# Nanobody variants against a Photorhabdus nuclease toxin

The target was an HNH/Endo VII superfamily nuclease toxins domain-containing protein from Photorhabdus.

Target sequence: MSWIDPLGLAGCNAQFNSRKAALRAAKKDAGIPMVQQPSHVELVPLTDRNGRNILGENHLPIKTREYTFTRPNRENIVIQDHSPGHIYGPPGTPGNQGPHFNVRPIGDTRNGSVAGTLEHYSF

Starting nanobody, numbered sequentially: QLQLVESGGGLVQAGGSLRLSCTASGRARFMGWFRQGPGKEREFVALIRWYSGSTYYADSVKGRFTISRDNAKNTLYLQMNSLKSEDTAVYYCAAAAYSSSSSDKWDYWGKGTRVTVSS

This is the structural model for those sequences.
Amino acid sequence: MSWIDPLGLAGCNAQFNSRKAALRAAKKDAGIPMVQQPSHVELVPLTDRNGRNILGENHLPIKTREYTFTRPNRENIVIQDHSPGHIYGPPGTPGNQGPHFNVRPIGDTRNGSVAGTLEHYSF
Amino acid sequence: QLQLVESGGGLVQAGGSLRLSCTASGRARFMGWFRQGPGKEREFVALIRWYSGSTYYADSVKGRFTISRDNAKNTLYLQMNSLKSEDTAVYYCAAAAYSSSSSDKWDYWGKGTRVTVSS
């Protein structure tokens, strides 16, 4: 089955009732078993699509976690946990797009897409 | 400023092997190798997420090239096996905060080391 974005719109999203539900959906869509632990967890500055640090209301960089998962015979992926950083700043800005996960391929953690996954798994 | 110095390039016969090294003056979240053949644009070869060791390869080099790193030496390696004439290029070490196959998304670059594969 192929996934098609007929309008070419960024931000194919879904809303979930909890962080746990969003994470489980992201793992399912990426083909990661629920029992599989990340191979690596890294605390990183939250950045916008241009690489600039997103600042909190105290004007300091917001930190977020990245979870690396291996996949058999497929490119490894990174689930980016944007829960701490996306409730700061004016609504609709990069610092306040609401809590969510992104799913990125290891080959393009900046803007890459993983087949079968959404842009945002919001919670 | 992060400085990157490549070494290990040279002339090798097709089917042969070389190991490239890149010594970094500091740390980056991603390091990788790009190459530029004669008359071609710079193309992605391989990358590693420094702290996790997770790797990603261009299809053209999978199974032949291995990227690795030595934390203690701040050194990135590219082991190149089963070399083909098509691998002839200047190989560049690069570093960035995020990975990309696009060279314009990488922040720091070495000067390159030339690899020539003769038939």

All structures and effects on binding described here were predicted by a model, not measured in a laboratory.

Candidate 1. Tyr98→Val replaced a binder tyrosine that hydrogen-bonded to target Thr47 and lay against Thr109 and Arg110. The modelled interface deteriorated, and the starting design remained the running best. The model could not place the variant reliably, perhaps because valine was too short to cover the surface reached by the ring.

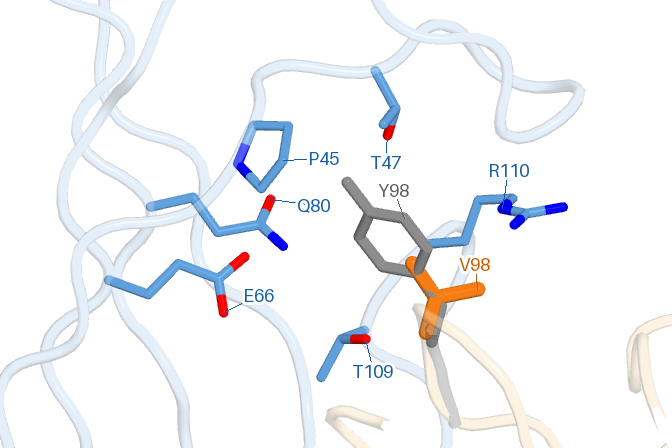
Tyr98→Val is shown with the old side chain in gray, the new one in orange and target residues, including Thr47, Thr109 and Arg110, in blue. These views use one predicted model apiece and draw its polar contacts as dashes; some don't hold up in repeat predictions, and the text doesn't count them.

Candidate 2. Ser101→Thr added a methyl group to a binder residue that only grazed target Gly107. The calculation favored it, and it became the running best. Threonine touched Gly107 just as lightly, so the contacts did not explain the gain.

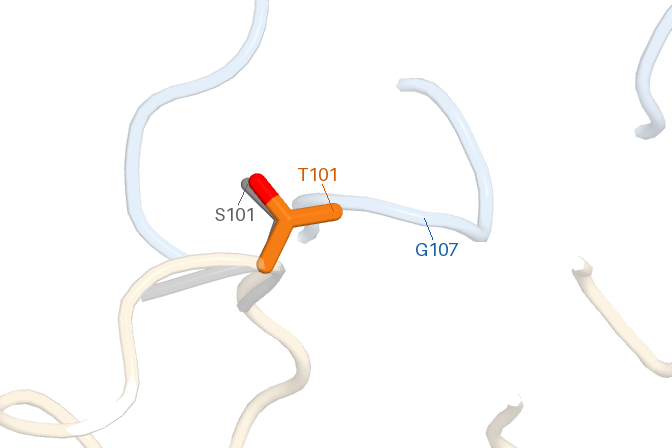
Ser101→Thr is shown beside target Gly107.

Candidate 3. Arg49→Tyr + Ser99→Thr altered two polar binder residues. Arg49 had formed salt bridges with target Glu42 and Glu66, hydrogen-bonded to Thr68 and leaned on Ile106. Ser99 had hydrogen-bonded to the target backbone at Ile106, Asp108, Thr109 and Arg110, and to the Thr109 side chain. By the model, this candidate was far less likely to bind, and it was dropped. No dependable pose emerged, and this pair alone could not show which mutation was responsible.

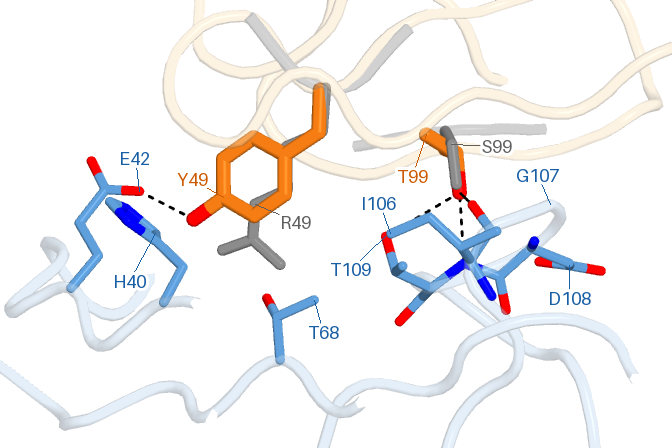
Arg49→Tyr + Ser99→Thr is shown with target residues including Glu42, Thr68, Ile106 and Thr109.

Candidate 4. Ser54→Thr changed a serine that hydrogen-bonded to target Asn76 and rested on Ile106. Predicted binding stayed about level, so the running best kept serine. Threonine retained the packing without the hydrogen bond, suggesting that this bond contributed little.

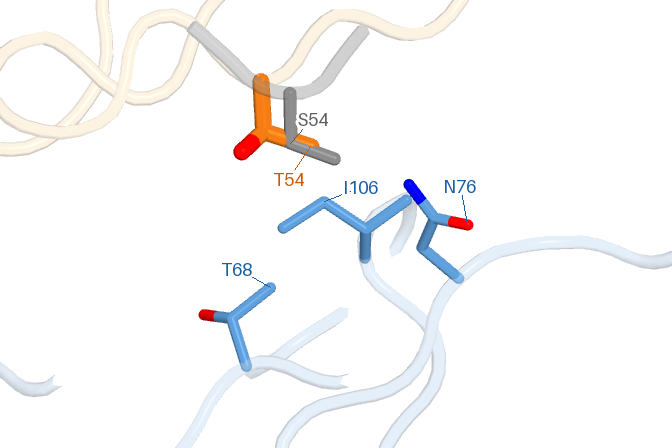
Ser54→Thr is shown with target Thr68, Asn76 and Ile106.

Candidate 5. Ser99→Gly removed the hydroxyl that bonded to the target loop at Ile106, Asp108 and Thr109. The variant was expected to be a much weaker binder and was set aside. Its placement was uncertain. Glycine can still make backbone hydrogen bonds, so the loss probably reflected the missing hydroxyl, added flexibility, or both.

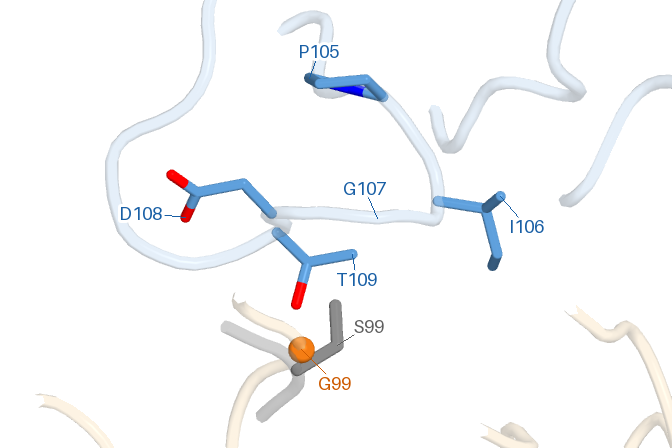
Ser99→Gly is shown with target residues Pro105 through Thr109.

Candidate 6. Ser99→Thr, now on its own, kept a hydroxyl at the position bonded to that target loop and added a methyl group. It was strongly disfavored by the calculation and was not kept. The model found no convincing pose, possibly because the branched side chain crowded the loop or misdirected the hydroxyl. This mutation alone was enough to produce a loss like that of candidate 3.

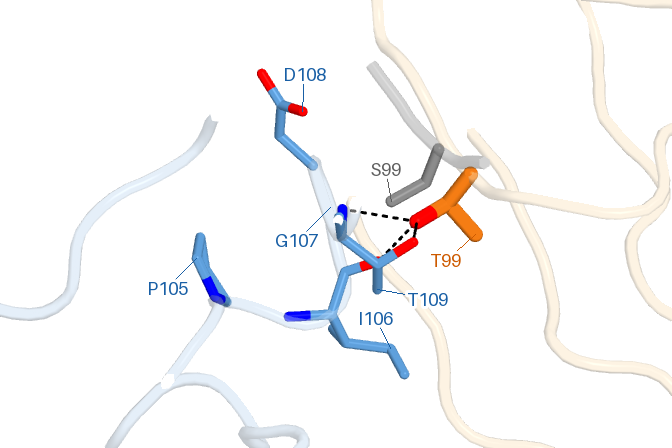
Ser99→Thr is shown with target residues Pro105 through Thr109.

Candidate 7. Phe30→Tyr added a hydroxyl to a binder ring lying against target Ile106 and Thr109. The modelled interface improved greatly, and Tyr30 joined Thr101 in the running best. The new ring rested on Thr109, and binder Ser52 gained contact with target Thr68. Meanwhile, binder Arg29 lost its salt bridge to target Glu66, and binder Arg49 its hydrogen bond to Thr68. No hydrogen bond from the added hydroxyl to the target appeared, leaving the size of the gain unexplained.

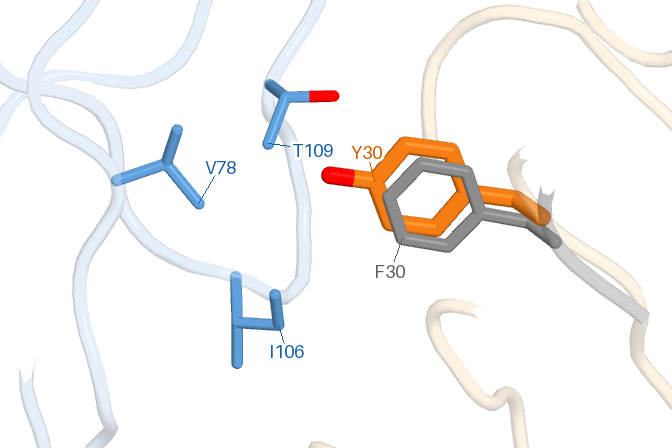
Phe30→Tyr is shown with target Val78, Ile106 and Thr109.

Candidate 8. Arg49→Tyr + Tyr98→Asn replaced the arginine paired with target Glu42 and Glu66 and the tyrosine touching target Thr47, Thr109 and Arg110. The model rated binding less likely, and neither mutation was carried forward. Tyr49 hydrogen-bonded to target Glu42 and touched His40 and Ile106, while Asn98 hydrogen-bonded to target Thr109 and touched Arg110. Binder Arg29 picked up both glutamates, but binder Tyr56 lost contact with Ile106. Losing the ring at position 98 may have hurt, as in candidate 1, although the two effects could not be separated.

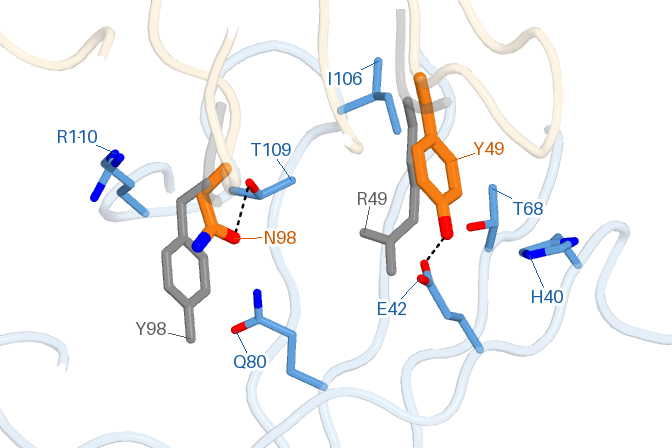
Arg49→Tyr + Tyr98→Asn is shown with target residues including His40, Glu42, Thr109 and Arg110.

Candidate 9. Ser99→His put an imidazole ring in place of the hydroxyl bonded to target Ile106, Asp108 and Thr109. The modelled interface deteriorated sharply, and serine stayed. No trustworthy pose was obtained. Histidine can form hydrogen bonds, but probably not with the short reach and geometry this site required.

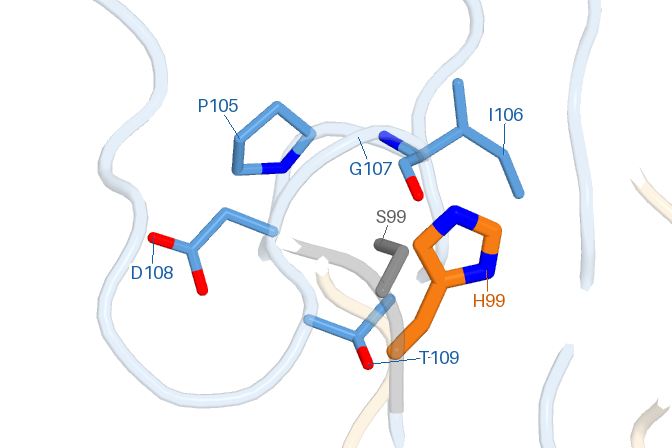
Ser99→His is shown with target residues Pro105 through Thr109.

Candidate 10. Ser99→Tyr exchanged the same loop-binding serine for an aromatic residue with its own hydroxyl. A far weaker binder was expected, so the running best stood. Again the model could not settle on a placement. Tyrosine holds its hydroxyl much farther from the backbone, which likely kept it from reproducing serine's bonds.

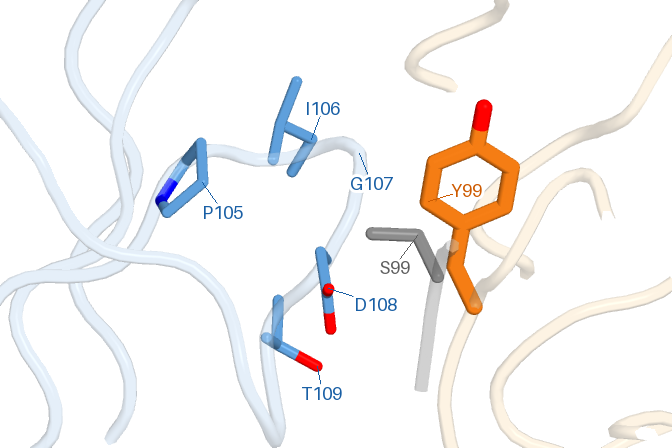
Ser99→Tyr is shown with target residues Pro105 through Thr109.

Candidate 11. Arg49→Gly + Thr55→Pro replaced the arginine that bridged target Glu42 and Glu66 and touched Ile106, along with a threonine that only brushed Ile106. The pair was favored by the calculation, and both entered the running best. Gly49 made no consistent target contact, Pro55 skimmed target Asn76 and Ile106, and binder Tyr98 lost its hydrogen bond to target Thr47. Binder Arg29 now formed salt bridges with both glutamates, which may have made Arg49 dispensable. Proline might also have stiffened the backbone, but neither mutation could be credited alone.

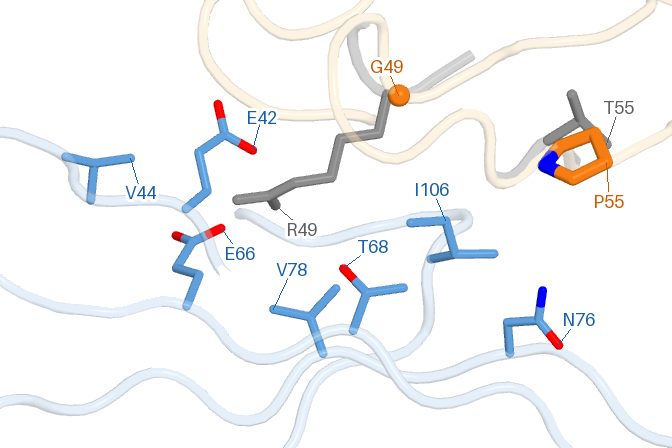
Arg49→Gly + Thr55→Pro is shown with target residues including Glu42, Glu66, Asn76 and Ile106.

Candidate 12. Arg29→Tyr + Tyr51→Gly changed the arginine that paired with those glutamates and touched target Val44, plus a tyrosine resting on target His40 and Glu42. Binding became much less likely, by the model, and the pair was discarded. The nanobody adopted a different pose, in which neither new residue held a lasting contact. Losing charge pairing and packing together plausibly left this target strand without an anchor, though each mutation's share was unknown.

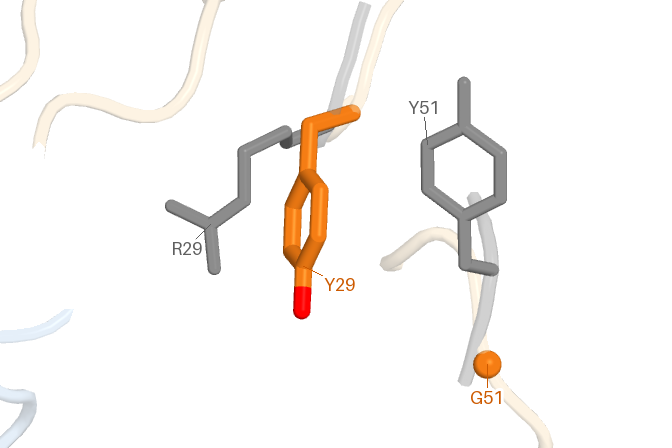
Arg29→Tyr + Tyr51→Gly is shown with the earlier binder superimposed on the candidate's pose and no target residue near enough to draw.

Candidate 13. Tyr51→Asp + Asp107→Glu altered the ring against target His40 and Glu42 and a binder aspartate with no regular target contact. The modelled interface neither improved nor deteriorated appreciably, and the running best was retained. Asp51 still touched both target residues, despite bringing a negative charge near Glu42, while binder Glu107 remained unengaged. An aromatic ring therefore seemed unnecessary at position 51, at least in this pairing.

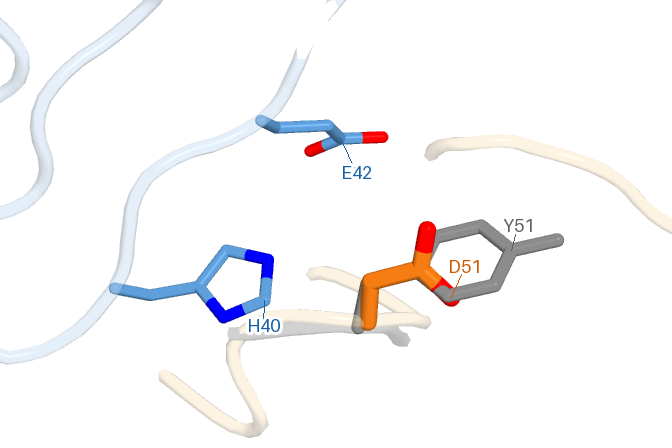
Tyr51→Asp is shown with target His40 and Glu42.

Candidate 14. Tyr51→Gly, this time alone, removed the side chain lying on target His40 and Glu42. The calculation disfavored it heavily, and tyrosine stayed. The pose shifted, and Gly51 scarcely reached His40. Binder Arg29 lost its salt bridge to Glu42, and binder Ser52 came away from target His40 and Thr68. Since aspartate had been tolerated, position 51 probably needed a side chain to fill space or restrain its loop.

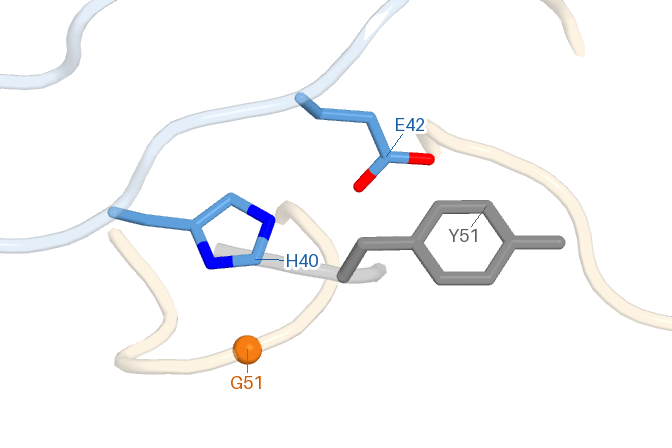
Tyr51→Gly is shown with target His40 and Glu42.

Candidate 15. Tyr56→Arg put a positive charge in place of a ring packed against target Glu75, Ile106 and Gly107. This candidate was expected to bind far more weakly and was not kept. The nanobody shifted, Arg56 found no stable partner, and binder Leu47 lost contact with Gly107. A flat ring apparently suited this surface better than a flexible, charged chain, even with a glutamate nearby.

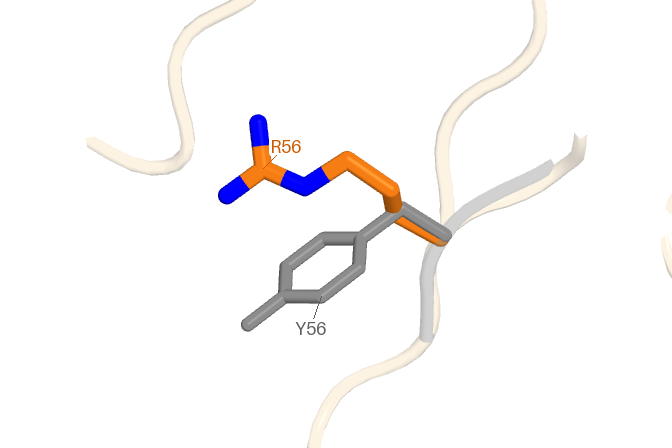
Tyr56→Arg is shown with the earlier binder superimposed on the candidate's pose and no target residue near enough to draw.

The best design overall was candidate 11, carrying Phe30→Tyr + Arg49→Gly + Thr55→Pro + Ser101→Thr relative to the start. Its interface was confidently modelled, and it was expected to be a much stronger binder than the starting nanobody.

Final sequence: QLQLVESGGGLVQAGGSLRLSCTASGRARYMGWFRQGPGKEREFVALIGWYSGSPYYADSVKGRFTISRDNAKNTLYLQMNSLKSEDTAVYYCAAAAYSSTSSDKWDYWGKGTRVTVSS

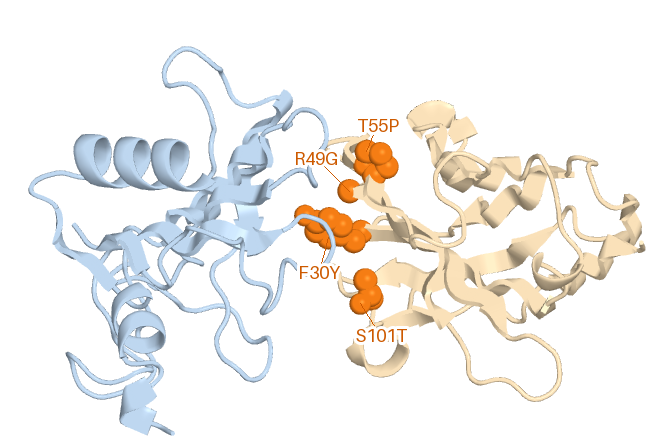
The final complex is shown with the target in pale blue, the binder in pale orange and side chains differing from the start as orange spheres.

The predictions favored a binder that gripped the target loop from Ile106 to Arg110. Binder Ser99 supplied a small, unbranched hydroxyl side chain to bond with that loop's backbone, supported in the final model by backbone hydrogen bonds from binder Ser100, Thr101 and Lys105. Tyrosines at binder positions 30, 56 and 98 packed around the loop, each preferred to the alternatives tried. On the target's strands, binder Arg29 provided positive charge for Glu42 and Glu66, while binder position 51 appeared to need a side chain against His40 and Glu42. Binder Thr101, and Gly49 together with Pro55, were also favored, for less clear reasons. The calculations argued against replacing Ser99, even with threonine, and against glycine at 51, arginine at 56 or valine at 98.